User: The target is an antitoxin Xre/MbcA/ParS-like toxin-binding domain-containing protein from bacteria.

Target sequence: MSVPANQVLNLQSDQTRKDLARTVAALFEKWGLSAEEQLLLLGMSPESRKVLPQYRRGERALPNAPDTLARVGYLLGIHKGLRLLFPESEALRFGWVKLRNRVLEGHTPLEVMLTDGLLGVARIARFIDFQRGQ

Starting nanobody, numbered sequentially: QVQLQESGGGLVQAGGSLRLSCAVSGSIRSLNFMDWYRQAPGKQRELVASLLGVDLTGYADSVKGRFTITRDNAKNTVYLQMNSLKPEDTAVYYCHAERMTGSGTYRSDHYWGQGTQVTVSS

Predicted structure:
């Protein structure tokens, strides 16, 4: 018995990273983020502004870089958790990142993510997982 | 424009397995999220499994470790593999998809299948 060649479906393919780029860029627009905020969440320099429309249109793959892929995984994971927490409210699912939160010491989830880089994004992802556990 | 059609439901004994399929008309790549929901009699519809992109999955706590959502872009199909089924899993299962459109709006395009019945007997 043999394993078929080319059965590896993973984040290494260009098309997969294009699909992820389009999805996270669409999410950023639903969150109402500025281009600067989008670049900060992706861990990209301000000089990379031109890639954002290409991501949104599905024309450009995310870099095959661990930091970028981790950030996108956490960001999409946050929205996944919000869909589970707020199944009846698109306003909460898409607006939640801009709401002040007592458990976050009065900060918004977006402020935490923008300030603390990858660790901030991961913290908010884990916060959502904790909320679902309670 | 996008249409979803579920199949693979049926009657199964507790501990058994089923695989549900959701065939997508139109391009599956144009959809941002693919999901499975279920609704038991007298209960609200609940999100069971979600696929964000290709590899990012999420599951309701009641099904974690037993259910797996996957996607086959070549066949334009999403699957829900359900193992170790329990009577509590009895429900109508719905395929759902979301396409995020617009800027600064909370509305998305939502597509629903007609549902497929899964019945798990003791």
């Amino acid at each position: 018995m043999s394993v078929p060649a080319n059965q590896v479906l993973n984040l290494q393919s260009d098309q997969t990273r294009k699909d992820l780029a389009r999805t996270v860029a669409a999410l950023f627009e639903k969150w109402g983020l500025s281009a600067e905020e989008q670049l900060l969440l992706l861990g990209m320099s301000p000089e990379s502004r031109k890639v954002l429309p290409q991501y949104r249109r599905g024309e450009r793959a995310l870099p095959n870089a661990p930091d970028t892929l981790a950030r996108v995984g956490y960001l999409l994971g946050i929205h996944k958790g919000l869909r589970l927490l707020f199944p009846e409210s698109e306003a909460l699912r898409f607006g939640w990142v801009k709401l002040r939160n007592r458990v976050l010491e009065g900060h918004t989830p977006l402020e935490v993510m923008l300030t603390d880089g990858l660790l901030g994004v991961a913290r908010i992802a884990r916060f959502i997982d904790f909320q679902r556990g309670q | 424009q996008v249409q979803l059609q579920e199949s693979g439901g049926g009657l199964v004994q507790a501990g058994g397995s089923l695989r549900l399929s959701c065939a997508v008309s139109g391009s599956i790549r144009s959809l941002n999220f693919m999901d499975w929901y279920r609704q038991a009699p007298g209960k609200q519809r609940e999100l069971v499994a979600s696929l964000l992109g290709v590899d990012l999955t999420g599951y309701a706590d009641s099904v974690k470790g037993r259910f797996t959502i996957t996607r086959d872009n070549a066949k334009n199909t999403v699957y829900l593999q359900m193992n170790s089924l329990k009577p509590e899993d009895t429900a109508v299962y719905y395929c759902h998809a979301e396409r995020m459109t617009g800027s600064g709006t909370y509305r998305s395009d939502h597509y629903w299948g007609q549902g497929t019945q899964v019945t798990v007997s003791s």

Advisor: All structures and binding effects discussed here are computed predictions, not measurements.

User: What does R29G/S103H/H110Q do to the nanobody?

Advisor: Predicted affinity is far lower, so the starting design remains the current lead. R29 in CDR1 forms a salt bridge with target D19, while in CDR3, S103 grazes target E29 and H110 hydrogen-bonds to target E90. Losing the salt bridge could matter, but the mutant has no reliable modelled placement, and the three effects cannot be separated.

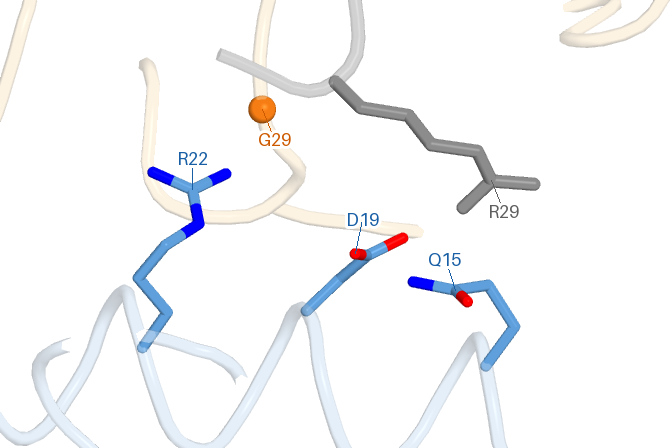
R29G overlaid on the earlier pose near target Q15, D19 and R22, with the old side chain gray, the new one orange and target residues blue. Throughout, dashed lines are the polar contacts of just the one model drawn; the text goes by what most predictions agree on, which may be fewer bonds.

User: What about L52S, in CDR2?

Advisor: This mutant is predicted to bind more tightly and becomes the current lead. Leucine rests against target L76, whereas serine hydrogen-bonds to target K80. A small polar group seems to suit this spot beside a lysine better than a branched hydrocarbon.

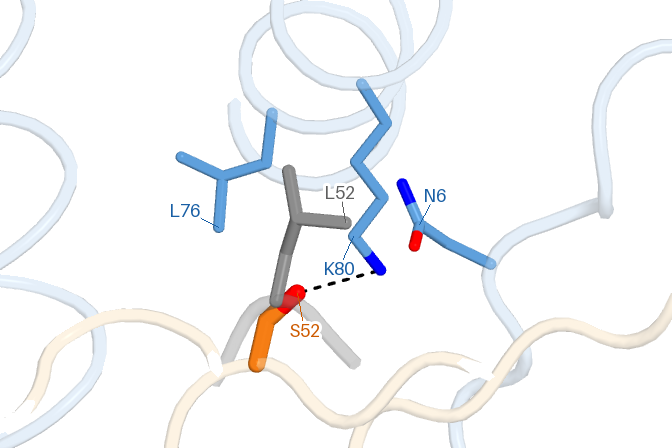
L52S with target N6, L76 and K80.

User: And D55G, in the same loop?

Advisor: It underperforms the current lead in silico by a wide margin. D55 has no persistent target contact, and glycine only brushes target Q7. However, the nanobody shifts: its F33, L47 and S50 gain contacts with target R83, while its R29 loses hold of target Q15, D19 and R22. Glycine's flexibility may change the loop and hence the docking.

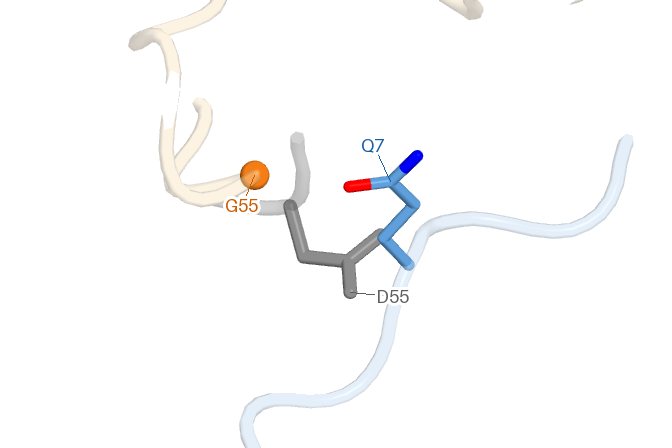
D55G near target Q7, with the old binder overlaid on the new pose.

User: How does G102Y fare in CDR3?

Advisor: Modelled binding is much weaker, and it is set aside. G102 lies at the edge of target E29, K30 and R56. With tyrosine the complex is too uncertain to interpret, though the ring may be hard to accommodate in this arrangement.

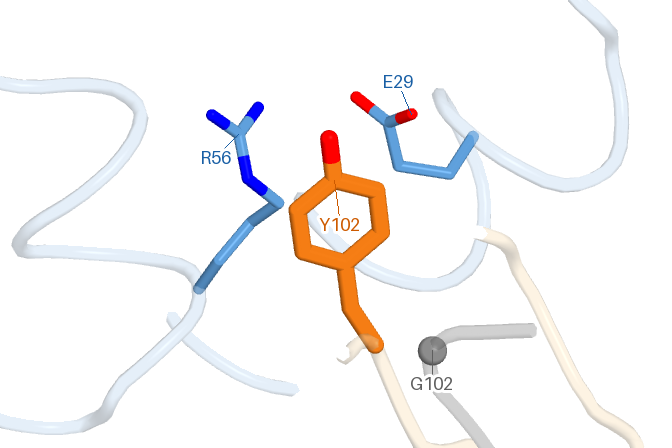
G102Y with target E29 and R56.

User: What happens with F33W/S52Y/R107W?

Advisor: Predicted affinity drops sharply, leaving the current lead in place. F33 in CDR1 nestles among target T23, L76, H79 and K80, and S52 bonds to that same lysine. R107 in CDR3 lies against target E90 and bonds through its backbone to target K30. Three large aromatics may crowd these sites, but no dependable pose emerges to show which interferes.

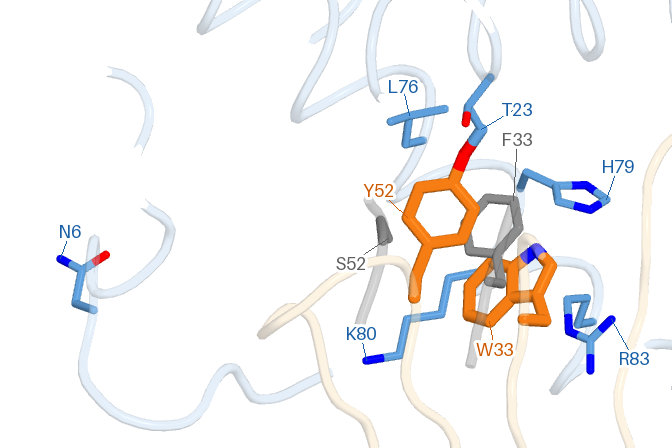
F33W and S52Y with target T23, L76, H79, K80 and R83.

User: What does S108Y do in CDR3?

Advisor: The mutant is predicted to bind far more weakly and is dropped. S108 sits against target F94, with a backbone hydrogen bond to target E90. Tyrosine's placement is unresolved, but its bulk could prevent that close backbone approach.

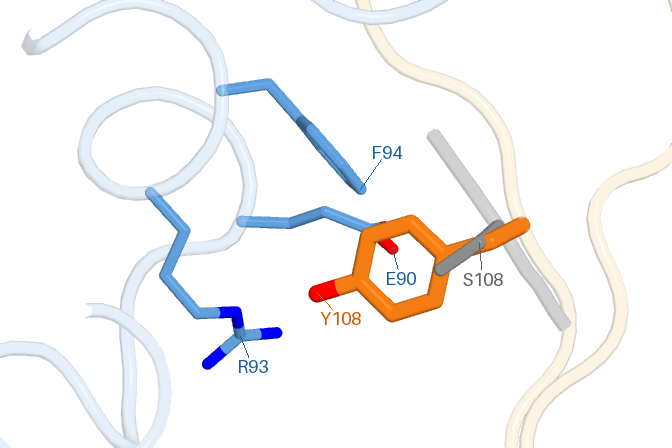
S108Y overlaid on the earlier pose near target E90, R93 and F94.

User: How about N32L/S52Q/M100F?

Advisor: It heavily underperforms in silico, so the current lead stays. N32 in CDR1 hydrogen-bonds to target T23, S52 bonds to target K80, and M100 in CDR3 lies on target A26, L27 and K30. Leucine cannot make asparagine's side-chain bond, and the other replacements add bulk. Without a trustworthy model of the complex, none can be singled out.

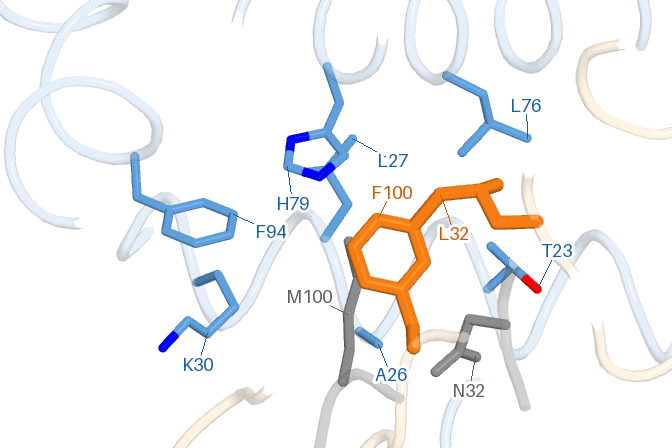
M100F and N32L with target T23, A26, L27, K30, H79 and F94.

User: And L31G/L56V/Y106R?

Advisor: Predicted affinity is much lower, and these are not kept. L31 in CDR1 skims target R22, L56 in CDR2 lightly meets target G73, L76 and K80, and Y106 in CDR3 leans on target F94. Trading an aromatic contact for a positive charge may hurt, as may loosening CDR1, but the mutant's docking is too uncertain to tell.

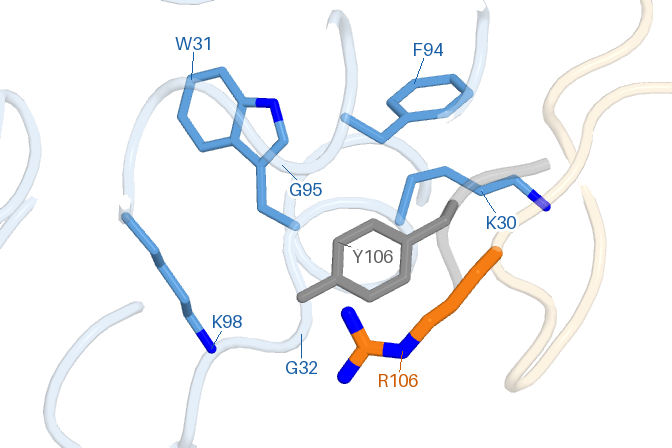
Y106R with target K30, F94 and G95 among the surrounding residues.

User: What comes of T57V, in CDR2?

Advisor: Predicted affinity is essentially unchanged, and the current lead keeps its threonine. Neither residue contacts the target consistently, although the binder's V54 gains a contact with target D19. The hydroxyl appears dispensable in this pose.

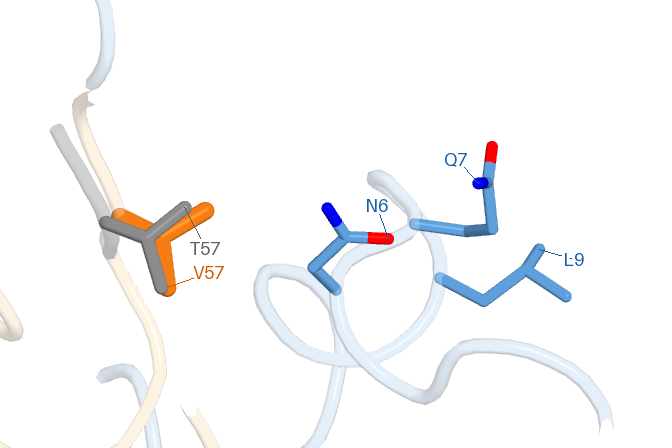
T57V with target N6, Q7 and L9.

User: What about S30D/M100F/T101S?

Advisor: It performs about the same in silico and is not adopted. Binder position 30, in CDR1, only grazes target R22 with either residue. F100 keeps methionine's contacts, reaches target H79 and F94, and adds a backbone bond to target K30, while S101 loses threonine's backbone bond to that lysine. Gains and losses may cancel. Phenylalanine evidently can fit here, at least alongside these replacements.

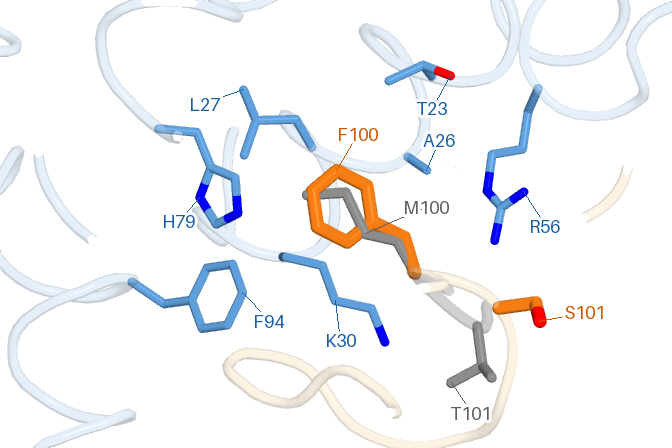
M100F and T101S with target A26, L27, K30, R56, H79 and F94.

User: How does S108H compare?

Advisor: Binding is predicted to be far weaker, so serine stays. Histidine gives no credible pose in which to check serine's contacts with target E90 and F94. As with tyrosine, a ring may need more room than is available.

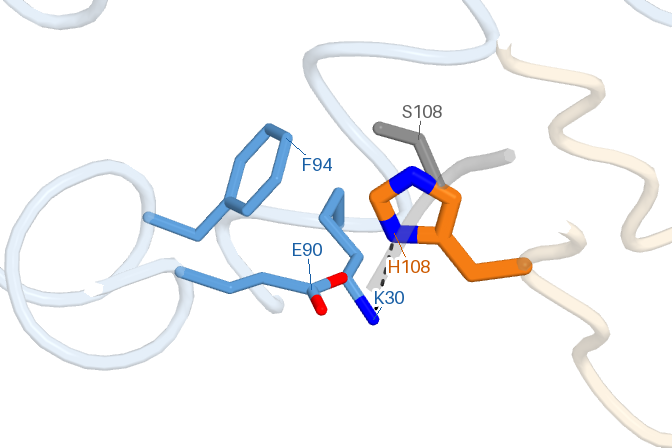
S108H with target K30, E90 and F94.

User: What does E98D do in CDR3?

Advisor: It lowers predicted affinity greatly and is discarded. E98 hydrogen-bonds to target H79 and forms a salt bridge with target R83. Aspartate keeps the charge but is one methylene shorter. Its position is uncertain, yet the result suggests that reach matters as well as charge.

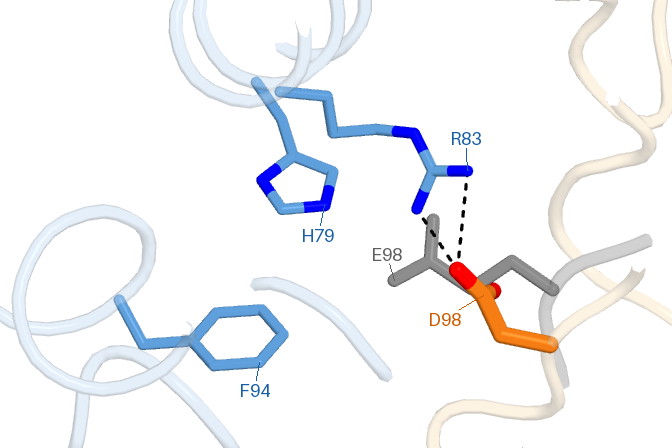
E98D with target H79, R83 and F94.

User: And N32L by itself?

Advisor: This mutant falls far below the current lead in predicted affinity and cannot be docked with confidence. Leucine is close to asparagine in size but lacks the amide to bond with target T23, a plausible cause. This replacement alone could account for the N32L/S52Q/M100F result.

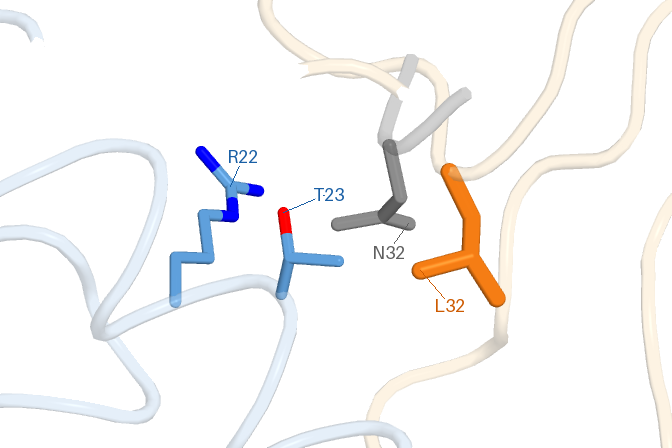
N32L with target R22 and T23.

User: What about S108T?

Advisor: It also underperforms strongly in silico, with no settled binding mode, and is left out. Threonine keeps the hydroxyl but adds a methyl branch. Taken with tyrosine and histidine, this suggests that the spot against target E90 and F94 allows little beyond serine's size.

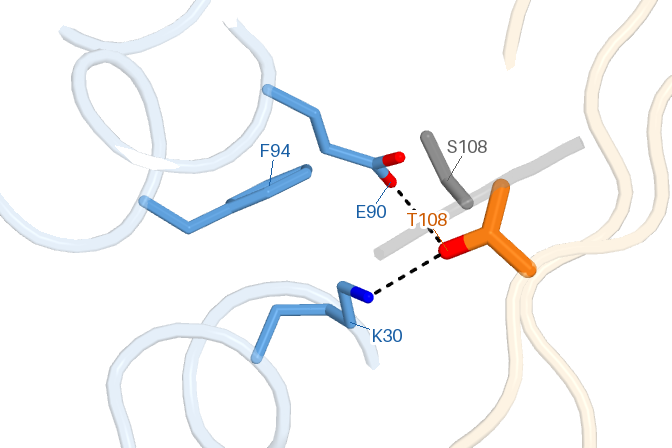
S108T with target K30, E90 and F94.

User: How does M100L fare?

Advisor: Predicted affinity is higher, and this mutant, which retains L52S, becomes the current lead. Leucine keeps methionine's contacts with target A26 and L27, adds target F94, and meets target K30 through a backbone hydrogen bond. The binder's V54 and D55 also gain contact with target T16. A branched, less flexible side chain may fill this hydrophobic patch more snugly.

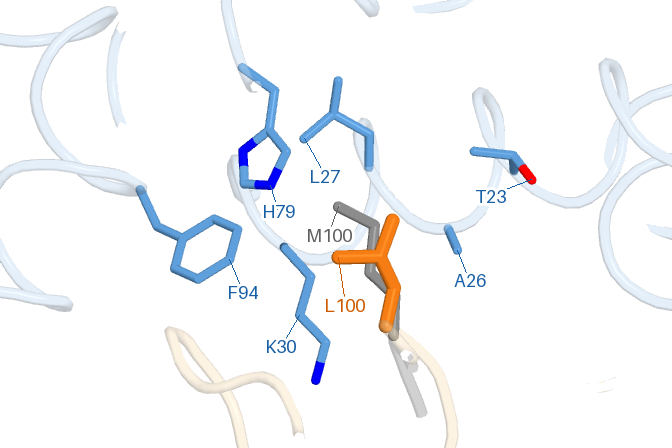
M100L with target A26, L27, K30, H79 and F94.

User: What happens with G53P/L56S/G102Y?

Advisor: It outperforms the current lead in silico and takes its place. In CDR2, G53 has only glancing contact with target D19 and L20, whereas proline rests on target L76. L56 lies against target L20 and G73, whereas serine hydrogen-bonds to target K80. G102 has no lasting contact, but tyrosine lies along target E29 and R56.

The nanobody also shifts. Its L31 gains target D19 and L20, its F33 gains target R83, and both N32 and F33 leave target T23. Since G102Y alone is strongly unfavorable in an earlier lead, the new pose or M100L may make room for it. No single replacement can be credited.

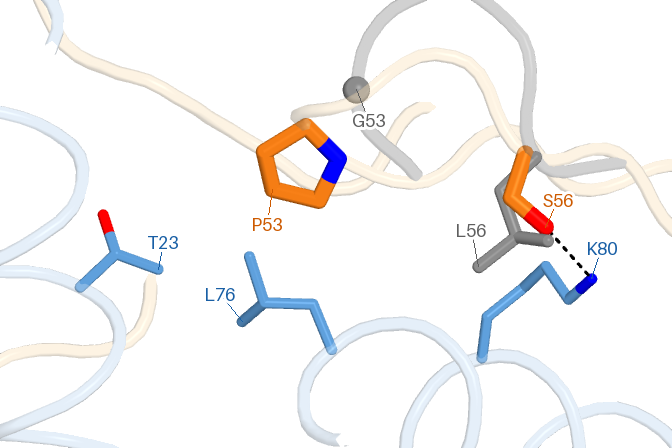
L56S and G53P with target T23, L76 and K80, with the old binder overlaid on the new pose.

User: Which design is best overall?

Advisor: The one carrying L52S/G53P/L56S/M100L/G102Y. It is predicted to bind far more tightly than the starting nanobody, with a confidently modelled interface.

Final sequence: QVQLQESGGGLVQAGGSLRLSCAVSGSIRSLNFMDWYRQAPGKQRELVASLSPVDSTGYADSVKGRFTITRDNAKNTVYLQMNSLKPEDTAVYYCHAERLTYSGTYRSDHYWGQGTQVTVSS

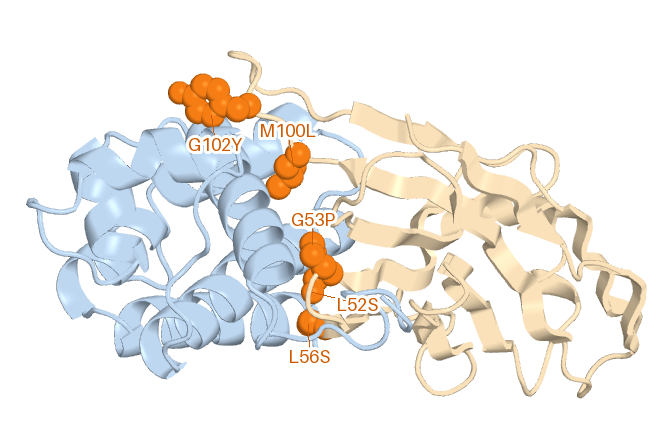
The final complex, with the target pale blue, the binder pale orange and side chains that differ from the start as orange spheres.

User: What does this target want from a binder?

Advisor: The predictions favor hydrophobic contacts on its helices, flanked by well-placed polar groups. Binder F33 covers target L76, H79, K80 and R83, with P53 also on L76, while binder L31 and V54 meet target L20. Leucine at binder position 100 suits the patch at target L27, H79 and F94.

Target R83 pairs with the binder's acidic D35 and E98, and position 98 seems to need glutamate's length. Small polar residues at binder positions 52 and 56 suit target K80. CDR3 makes backbone hydrogen bonds to target E29 and K30, and its S108 and H110 bond to target E90.

The predictions argue against enlarging S108, shortening E98, or introducing D55G or N32L, at least in the leads where these are tested. Such preferences can depend on context: the final pose does without N32's bond to target T23, and it accommodates a tyrosine at binder position 102 that is disfavored as a lone replacement.